Student: The target is a DUF736 family protein: MATIGTFTSTESGFTGSIRTLALNVKARIVRVETPSDKGPHFRIYAGSVELGAAWQKRSSESDRDYLSVKLDDPSFPAPIYATLAEVDGEEGLQLIWSRPNRD

The starting binder is a nanobody: QVQLQESGGGLVQAGGSLRLSCAASGSIAGFLSMTWYRQAPGKQREWVATMFSGGSTNYASSVEGRFTLSRDNAKNTVYLQMNSLKPEDTAVYYCNLLRGGDSYWGQGTQVTVSS

The two are predicted to dock like this:
């Protein structure tokens, strides 16, 4: 696991940065006012480009809410999955990368 | 299901102080965020300040240094302490809770700052 970004609140949701070897962008996580049952709760933008989406979930282990984040762009070889969550001792929300588990 | 109720608004002279409360009818443990917004007549809703469940906070630049968030976990309540109030702070103040995949809003409390 690795922290690949940090985010703070804005009037439309959250704002922050995403940094990996391939990404170095400012990003906005924007709340969807009336999400569909299966649709995302948030959409993620870098400038005018829609970079991804997020779903609000609750951890059964910690009993705390987090965002399940998916970033996807035609330039990516595969989607990037991450969790946006509060980390004890850190300010704001941390974007934590996890490689998908395949058996 | 959670209901939110704002209170503590009123009429105050410029330079004065008010403390707003956002009380939840049930547990708010583990929430993603609790946020204050405000809306003046004829204007778009404006973000004011946010508290995350672990206690970290951030503020709009227009209120930073004058407004302070705090909470009482036993009462499921978040407070907005507003000091050095200005006429431009006049608005209806709303609290919003993001918890359990849902977004909850209060009905709002009026703050009026006279010069």
């Amino acid at each position: 696991m690795a922290t690949i970004g940090t985010f703070t609140s804005t009037e439309s949701g959250f704002t922050g940065s995403i940094r990996t070897l391939a990404l170095n962008v400012k990003a906005r996580i924007v709340r969807v006012e009336t999400p569909s049952d299966k649709g995302p709760h948030f959409r993620i933008y870098a400038g005018s480009v829609e970079l991804g989406a997020a779903w609000q979930k609750r951890s059964s282990e910690s009993d705390r809410d987090y965002l399940s984040v998916k970033l996807d762009d035609p330039s990516f070889p595969a989607p990037i999955y991450a969790t946006l969550a509060e980390v004890d001792g850190e300010e704001g929300l941390q974007l934590i990368w996890s490689r998908p588990n395949r058996d | 299901q959670v209901q939110l109720q704002e209170s503590g608004g009123g009429l105050v002279q410029a330079g004065g102080s008010l403390r707003l409360s956002c009380a939840a009818s049930g547990s708010i443990a583990g929430f993603l965020s609790m946020t204050w917004y405000r809306q003046a007549p004829g204007k778009q809703r404006e973000w004011v300040a946010t508290m995350f469940s672990g206690g970290s906070t951030n503020y709009a630049s227009s209120v930073e240094g004058r407004f302070t968030l705090s909470r009482d976990n036993a009462k499921n309540t978040v407070y907005l302490q507003m000091n050095s109030l200005k006429p431009e702070d006049t608005a209806v103040y709303y609290c919003n809770l993001l918890r359990g995949g849902d977004s909850y809003w209060g009905q709002g409390t009026q703050v009026t700052v006279s010069s």

How does it sit on the target?

Tutor: The structures and changes in binding are all computed predictions, unconfirmed by measurement. Numbering is sequential along each chain, without an antibody scheme.

In CDR1, the backbones of Ala29 and Gly30 hydrogen-bond to target Arg58 and Asp65, while Leu32 rests against target Gln56, Asp65 and Leu67. In CDR2, Phe52 lies on target Phe14, Glu86, Gly92 and Leu93. Framework Trp47 covers target Ser9 through Glu11, and framework Arg45 forms a salt bridge with target Glu33. CDR3 places Arg99 near target Arg58.

Student: What does F52Y+R99Y do in the first trial?

Tutor: It ranks far better and becomes the best design so far. Tyr52 keeps most of the phenylalanine's packing and adds hydrogen bonds to target Ser9. Tyr99 lies against target Arg58, probably relieving repulsion between two arginines. Either mutation could account for the gain.

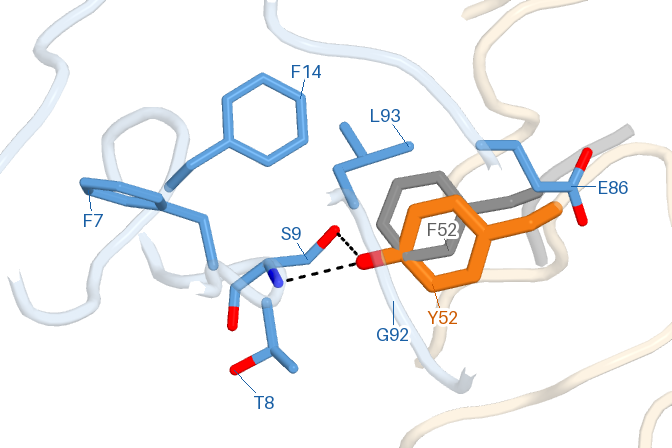
F52Y is shown with the old side chain gray, the new one orange, and target residues including Ser9, Phe14 and Leu93 blue. Only one of the repeated predictions is pictured each time, with dashes for its possible hydrogen bonds; the description keeps to bonds found in a majority of the models.

Student: Building on that, what about A29V+L98V?

Tutor: Predicted binding is greatly reduced, and no reliable pose emerges. Leu98 had touched target Phe14 and Gln56, which the shorter valine may not reach, though Val29 could also be responsible.

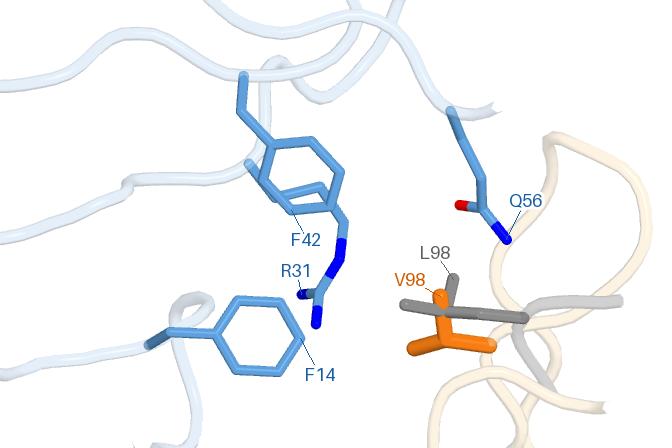
L98V is shown with target Phe14, Phe42 and Gln56.

Student: And G54D+S56R?

Tutor: It ranks far worse, with no dependable placement. The Gly54 backbone had bonded to target Glu86, which binder Ser56 only grazed. Aspartate might be repelled by this acidic loop.

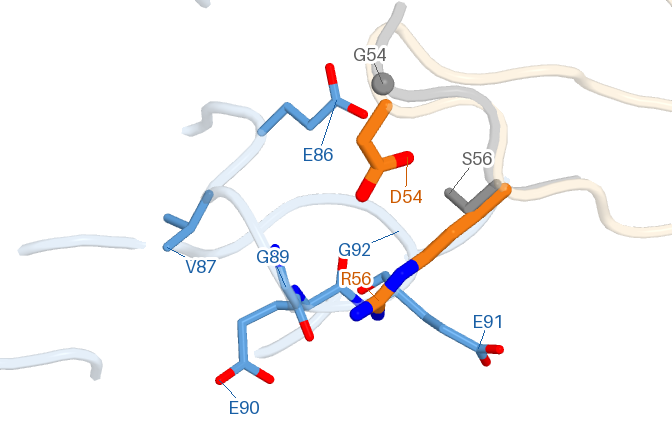
G54D+S56R is overlaid on the earlier pose, near target Glu86, Glu90 and Glu91.

Student: How does S53K+G100Y fare?

Tutor: Far worse, and its pose is uncertain. Binder Ser53 and Gly100 had made backbone hydrogen bonds to target Glu86 and Asp65, respectively. A bulky ring replacing glycine may disturb that CDR3 geometry.

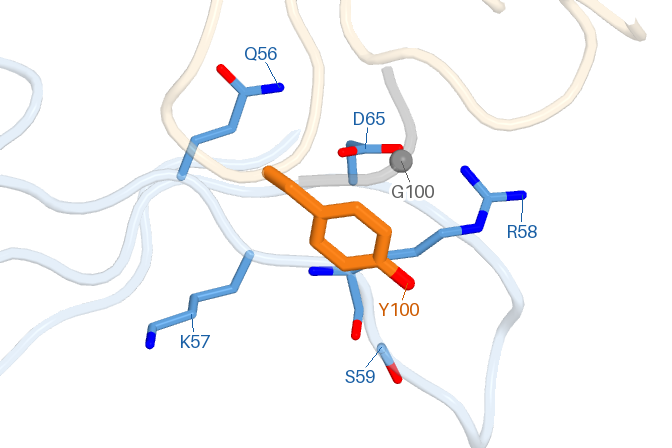
G100Y is overlaid on the earlier pose, near target Gln56, Arg58 and Asp65.

Student: What about G30A+L98Y?

Tutor: Predicted binding drops sharply, leaving no trustworthy pose. Gly30 had bonded backbone to backbone with target Asp65, where even a methyl group might intrude. Tyrosine may also fit poorly in Leu98's space.

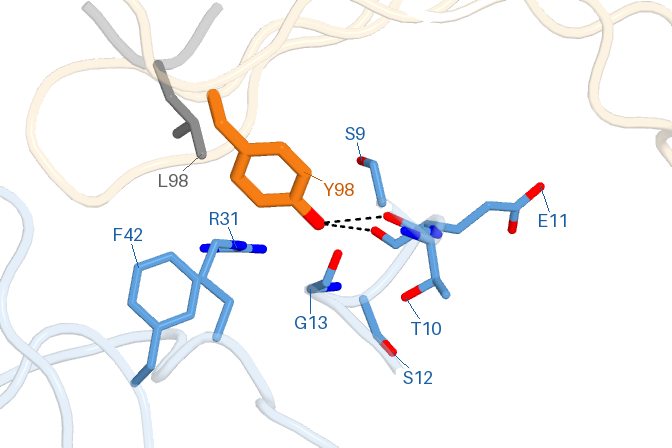
L98Y is shown with target Glu11, Arg31 and Phe42.

Student: And S53T+L98P?

Tutor: This ranks far worse. The binder shifts, Thr53 loses the backbone bond to target Glu86, and Pro98 leaves target Phe14 and only brushes Gln56. Hydrogen bonds to target Arg58 and Arg31 also disappear. Proline may distort the base of CDR3.

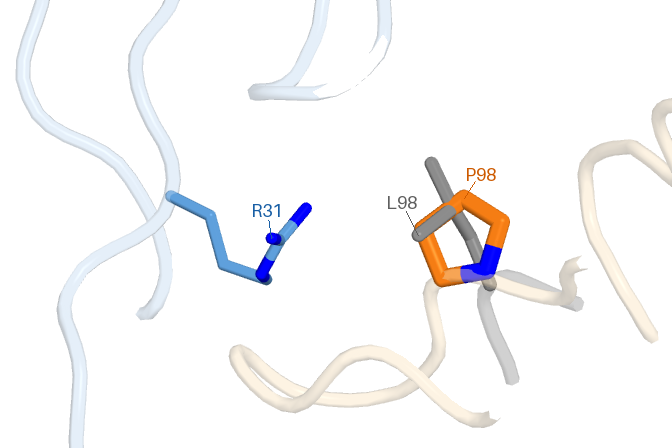
L98P is shown near target Arg31, with the old binder overlaid on the new pose.

Student: What happens with Y52R+G100L?

Tutor: Predicted binding is much reduced, and the binder cannot be placed reliably. Arginine removes the ring that lay on target Gly92 and Leu93, while leucine may upset the backbone bond to target Asp65.

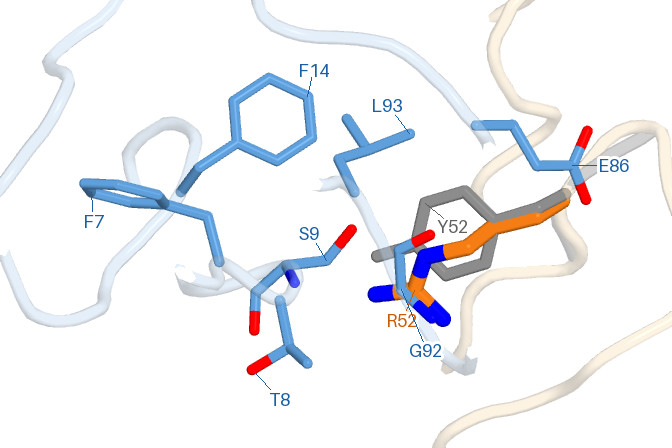
Y52R is overlaid on the earlier pose, near target Ser9, Gly92 and Leu93.

Student: And Y52H+Y99D?

Tutor: It ranks far worse, without a credible pose. Aspartate could in principle pair with target Arg58, but both substitutes are smaller and more polar than tyrosine, so packing may suffer.

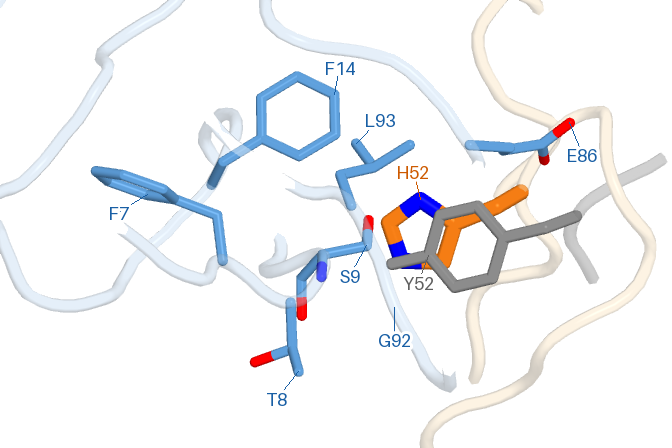
Y52H is shown with target Ser9, Glu86 and Leu93.

Student: What does G30L+T35I do?

Tutor: It greatly reduces predicted binding and leaves the pose unresolved. Leucine may crowd the backbone's approach to target Asp65. Binder Thr35 had scarcely met target Ser9, so contacts say little about its role.

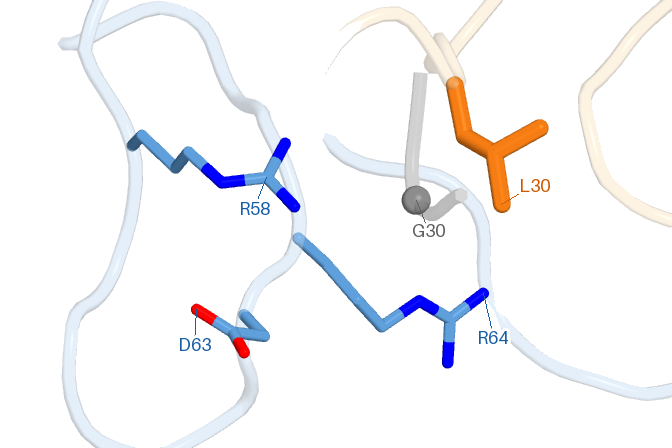
G30L is overlaid on the earlier pose, near target Arg58, Asp63 and Arg64.

Student: How about Y99S+D102T?

Tutor: That ranks worse. Ser99 trades ring packing on target Arg58 for a hydrogen bond, while Thr102 keeps the backbone bond to target Gln56. This suggests that a broad aromatic face suits the arginine better than a small polar group.

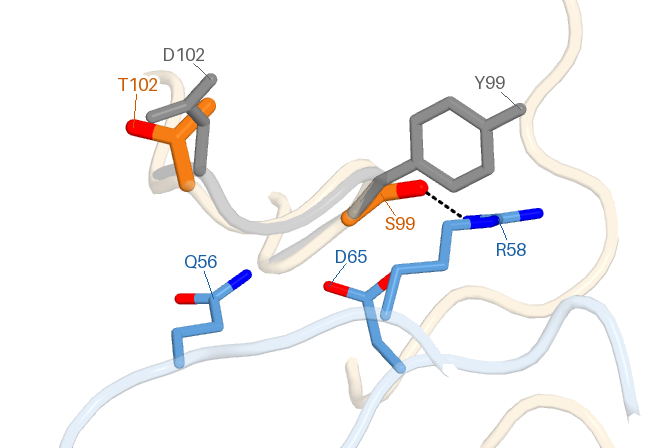
Y99S+D102T is shown with target Gln56, Arg58 and Asp65.

Student: And Y52R+G100N?

Tutor: It ranks far worse, with no reliable pose. Polar asparagine at binder position 100 fares like leucine, but both trials include Arg52, so the cost of losing the glycine beside target Asp65 remains unclear.

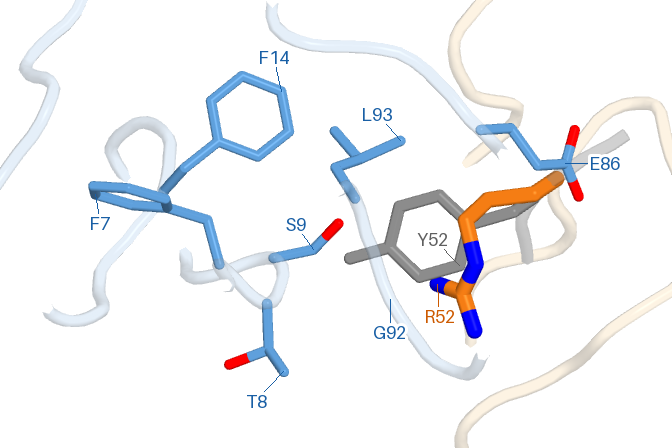
Y52R is shown with target Phe14, Glu86 and Leu93.

Student: What about Y52V+Y99Q?

Tutor: Predicted binding falls steeply, and placement is uncertain. Valine and glutamine probably cannot replace the flat surfaces that the tyrosines offered target Leu93 and Arg58.

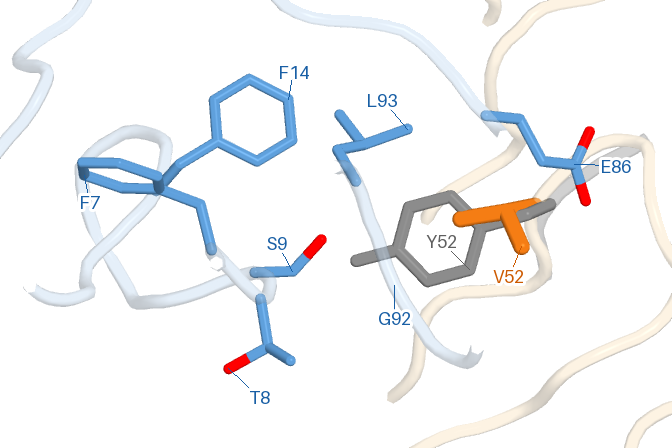
Y52V is overlaid on the earlier pose, near target Ser9, Gly92 and Leu93.

Student: What happens with A29S+G54K?

Tutor: It ranks better, and both mutations join the two tyrosines in the best design so far. Ser29 retains the backbone bond to target Arg58. Lys54 keeps its own to target Glu86, packs against target Arg64, Glu86 and Asp88, and forms a salt bridge with that aspartate. These gains plausibly outweigh the like charge of target Arg64, which also gains a hydrogen bond with binder Ser53.

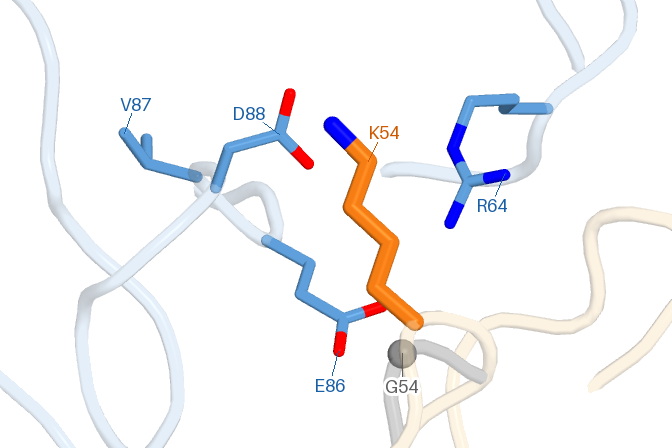
G54K is shown with target Arg64, Glu86 and Asp88.

Student: From there, how does L32N+S56Q fare?

Tutor: Far worse, with no dependable pose. Leu32 had nestled against target Asp65, Tyr66, Leu67 and Leu93, a largely hydrophobic patch that probably suits asparagine poorly. Binder Ser56 had only skimmed the target.

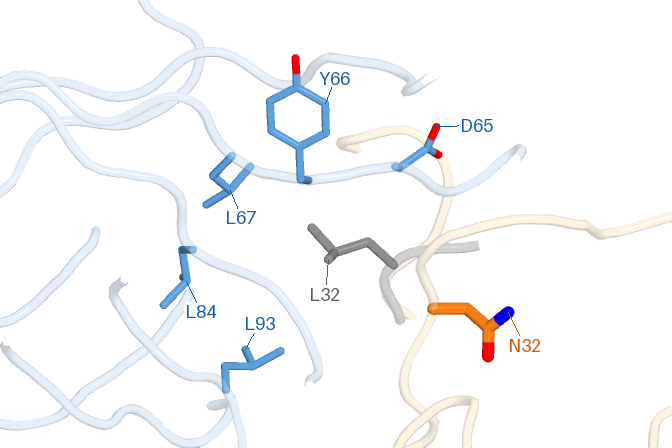
L32N is shown with target Tyr66, Leu67 and Leu93.

Student: And S29N+L98F?

Tutor: Predicted binding is greatly reduced. Asn29 preserves the backbone bond. Phe98 packs against target Gly13, Phe14 and Phe42 but leaves Gln56, while binder Tyr37 loses its hydrogen bond to target Arg31 and binder Arg45 its salt bridge. The larger ring may displace these framework contacts.

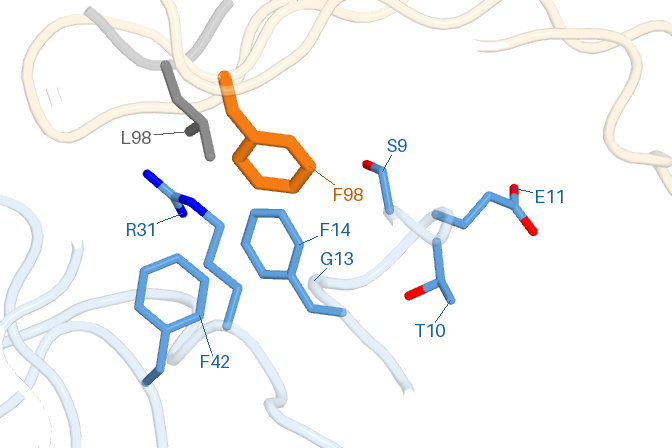
L98F is shown with target Gly13, Phe14, Arg31 and Phe42.

Student: What does S33T+N58E do?

Tutor: Predicted binding improves, making this the best design so far. Binder Thr33 packs against target Phe14, which serine hardly reached, although binder Leu98 loses that contact. Binder Glu58 still rests on target Thr8 and adds hydrogen bonds to the backbone and side chain of target Ser9. Both mutations may contribute.

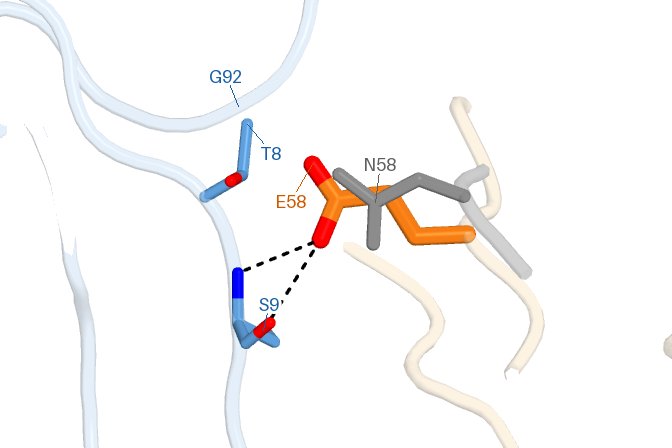
N58E is shown with target Thr8, Ser9 and Gly92.

Student: And S29E+Y52F?

Tutor: Predicted binding is essentially unchanged, so neither mutation is kept. Glu29 maintains the backbone bond to target Arg58. Phe52 loses the hydrogen bond to target Ser9 but packs as before. The ring seems to matter more than the hydroxyl, unless the two mutations offset each other.

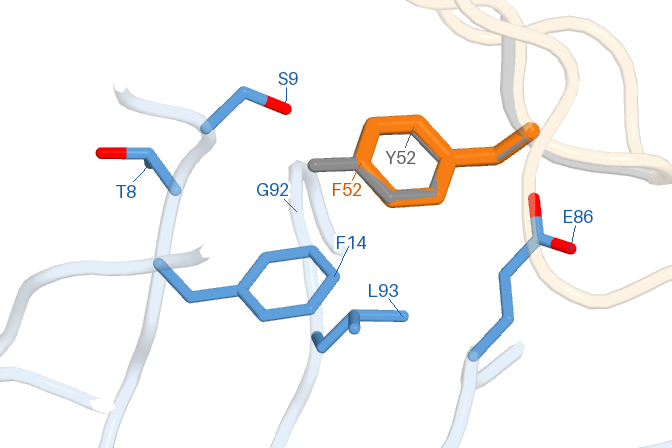
Y52F is shown with target Ser9, Glu86, Gly92 and Leu93.

Student: Which design is best overall?

Tutor: The one carrying A29S+S33T+F52Y+G54K+N58E+R99Y, which ranks far better than the start and has a confidently predicted interface: QVQLQESGGGLVQAGGSLRLSCAASGSISGFLTMTWYRQAPGKQREWVATMYSKGSTEYASSVEGRFTLSRDNAKNTVYLQMNSLKPEDTAVYYCNLLYGGDSYWGQGTQVTVSS

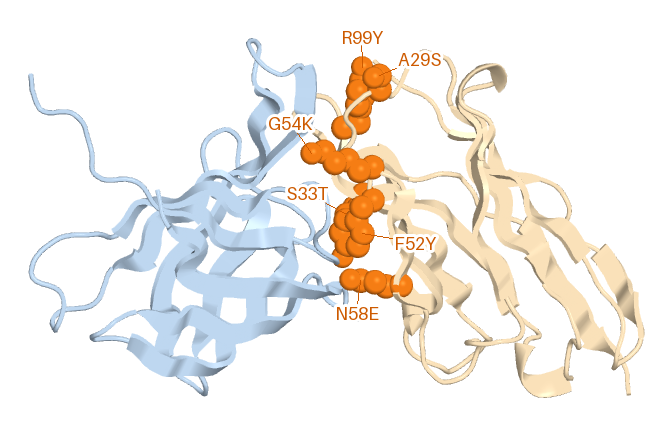
The final complex is shown with the target pale blue, the binder pale orange, and side chains that differ from the start as orange spheres.

Student: So what does this target want from a binder?

Tutor: The mutations come in pairs, so individual preferences are inferences. The predictions favor tyrosine or phenylalanine at binder position 52, against target Gly92 and Leu93, and tyrosine at 99, against target Arg58. They favor leucine at 32 on the hydrophobic patch, and leucine at 98, where smaller and larger replacements all appear in designs that rank far worse.

Around these, they favor lysine at binder position 54 for target Asp88, threonine at 33 for target Phe14, and glutamate at 58 for target Ser9. Binder position 29 bonds through its backbone and seems more tolerant.

They also favor keeping binder Gly30 and Gly100, whose backbones meet target Asp65, along with the framework contacts to target Arg31 and Glu33. They argue against smaller or charged substitutes for the binder's rings at 52 and 99, a polar residue at 32, and an acidic one at 54.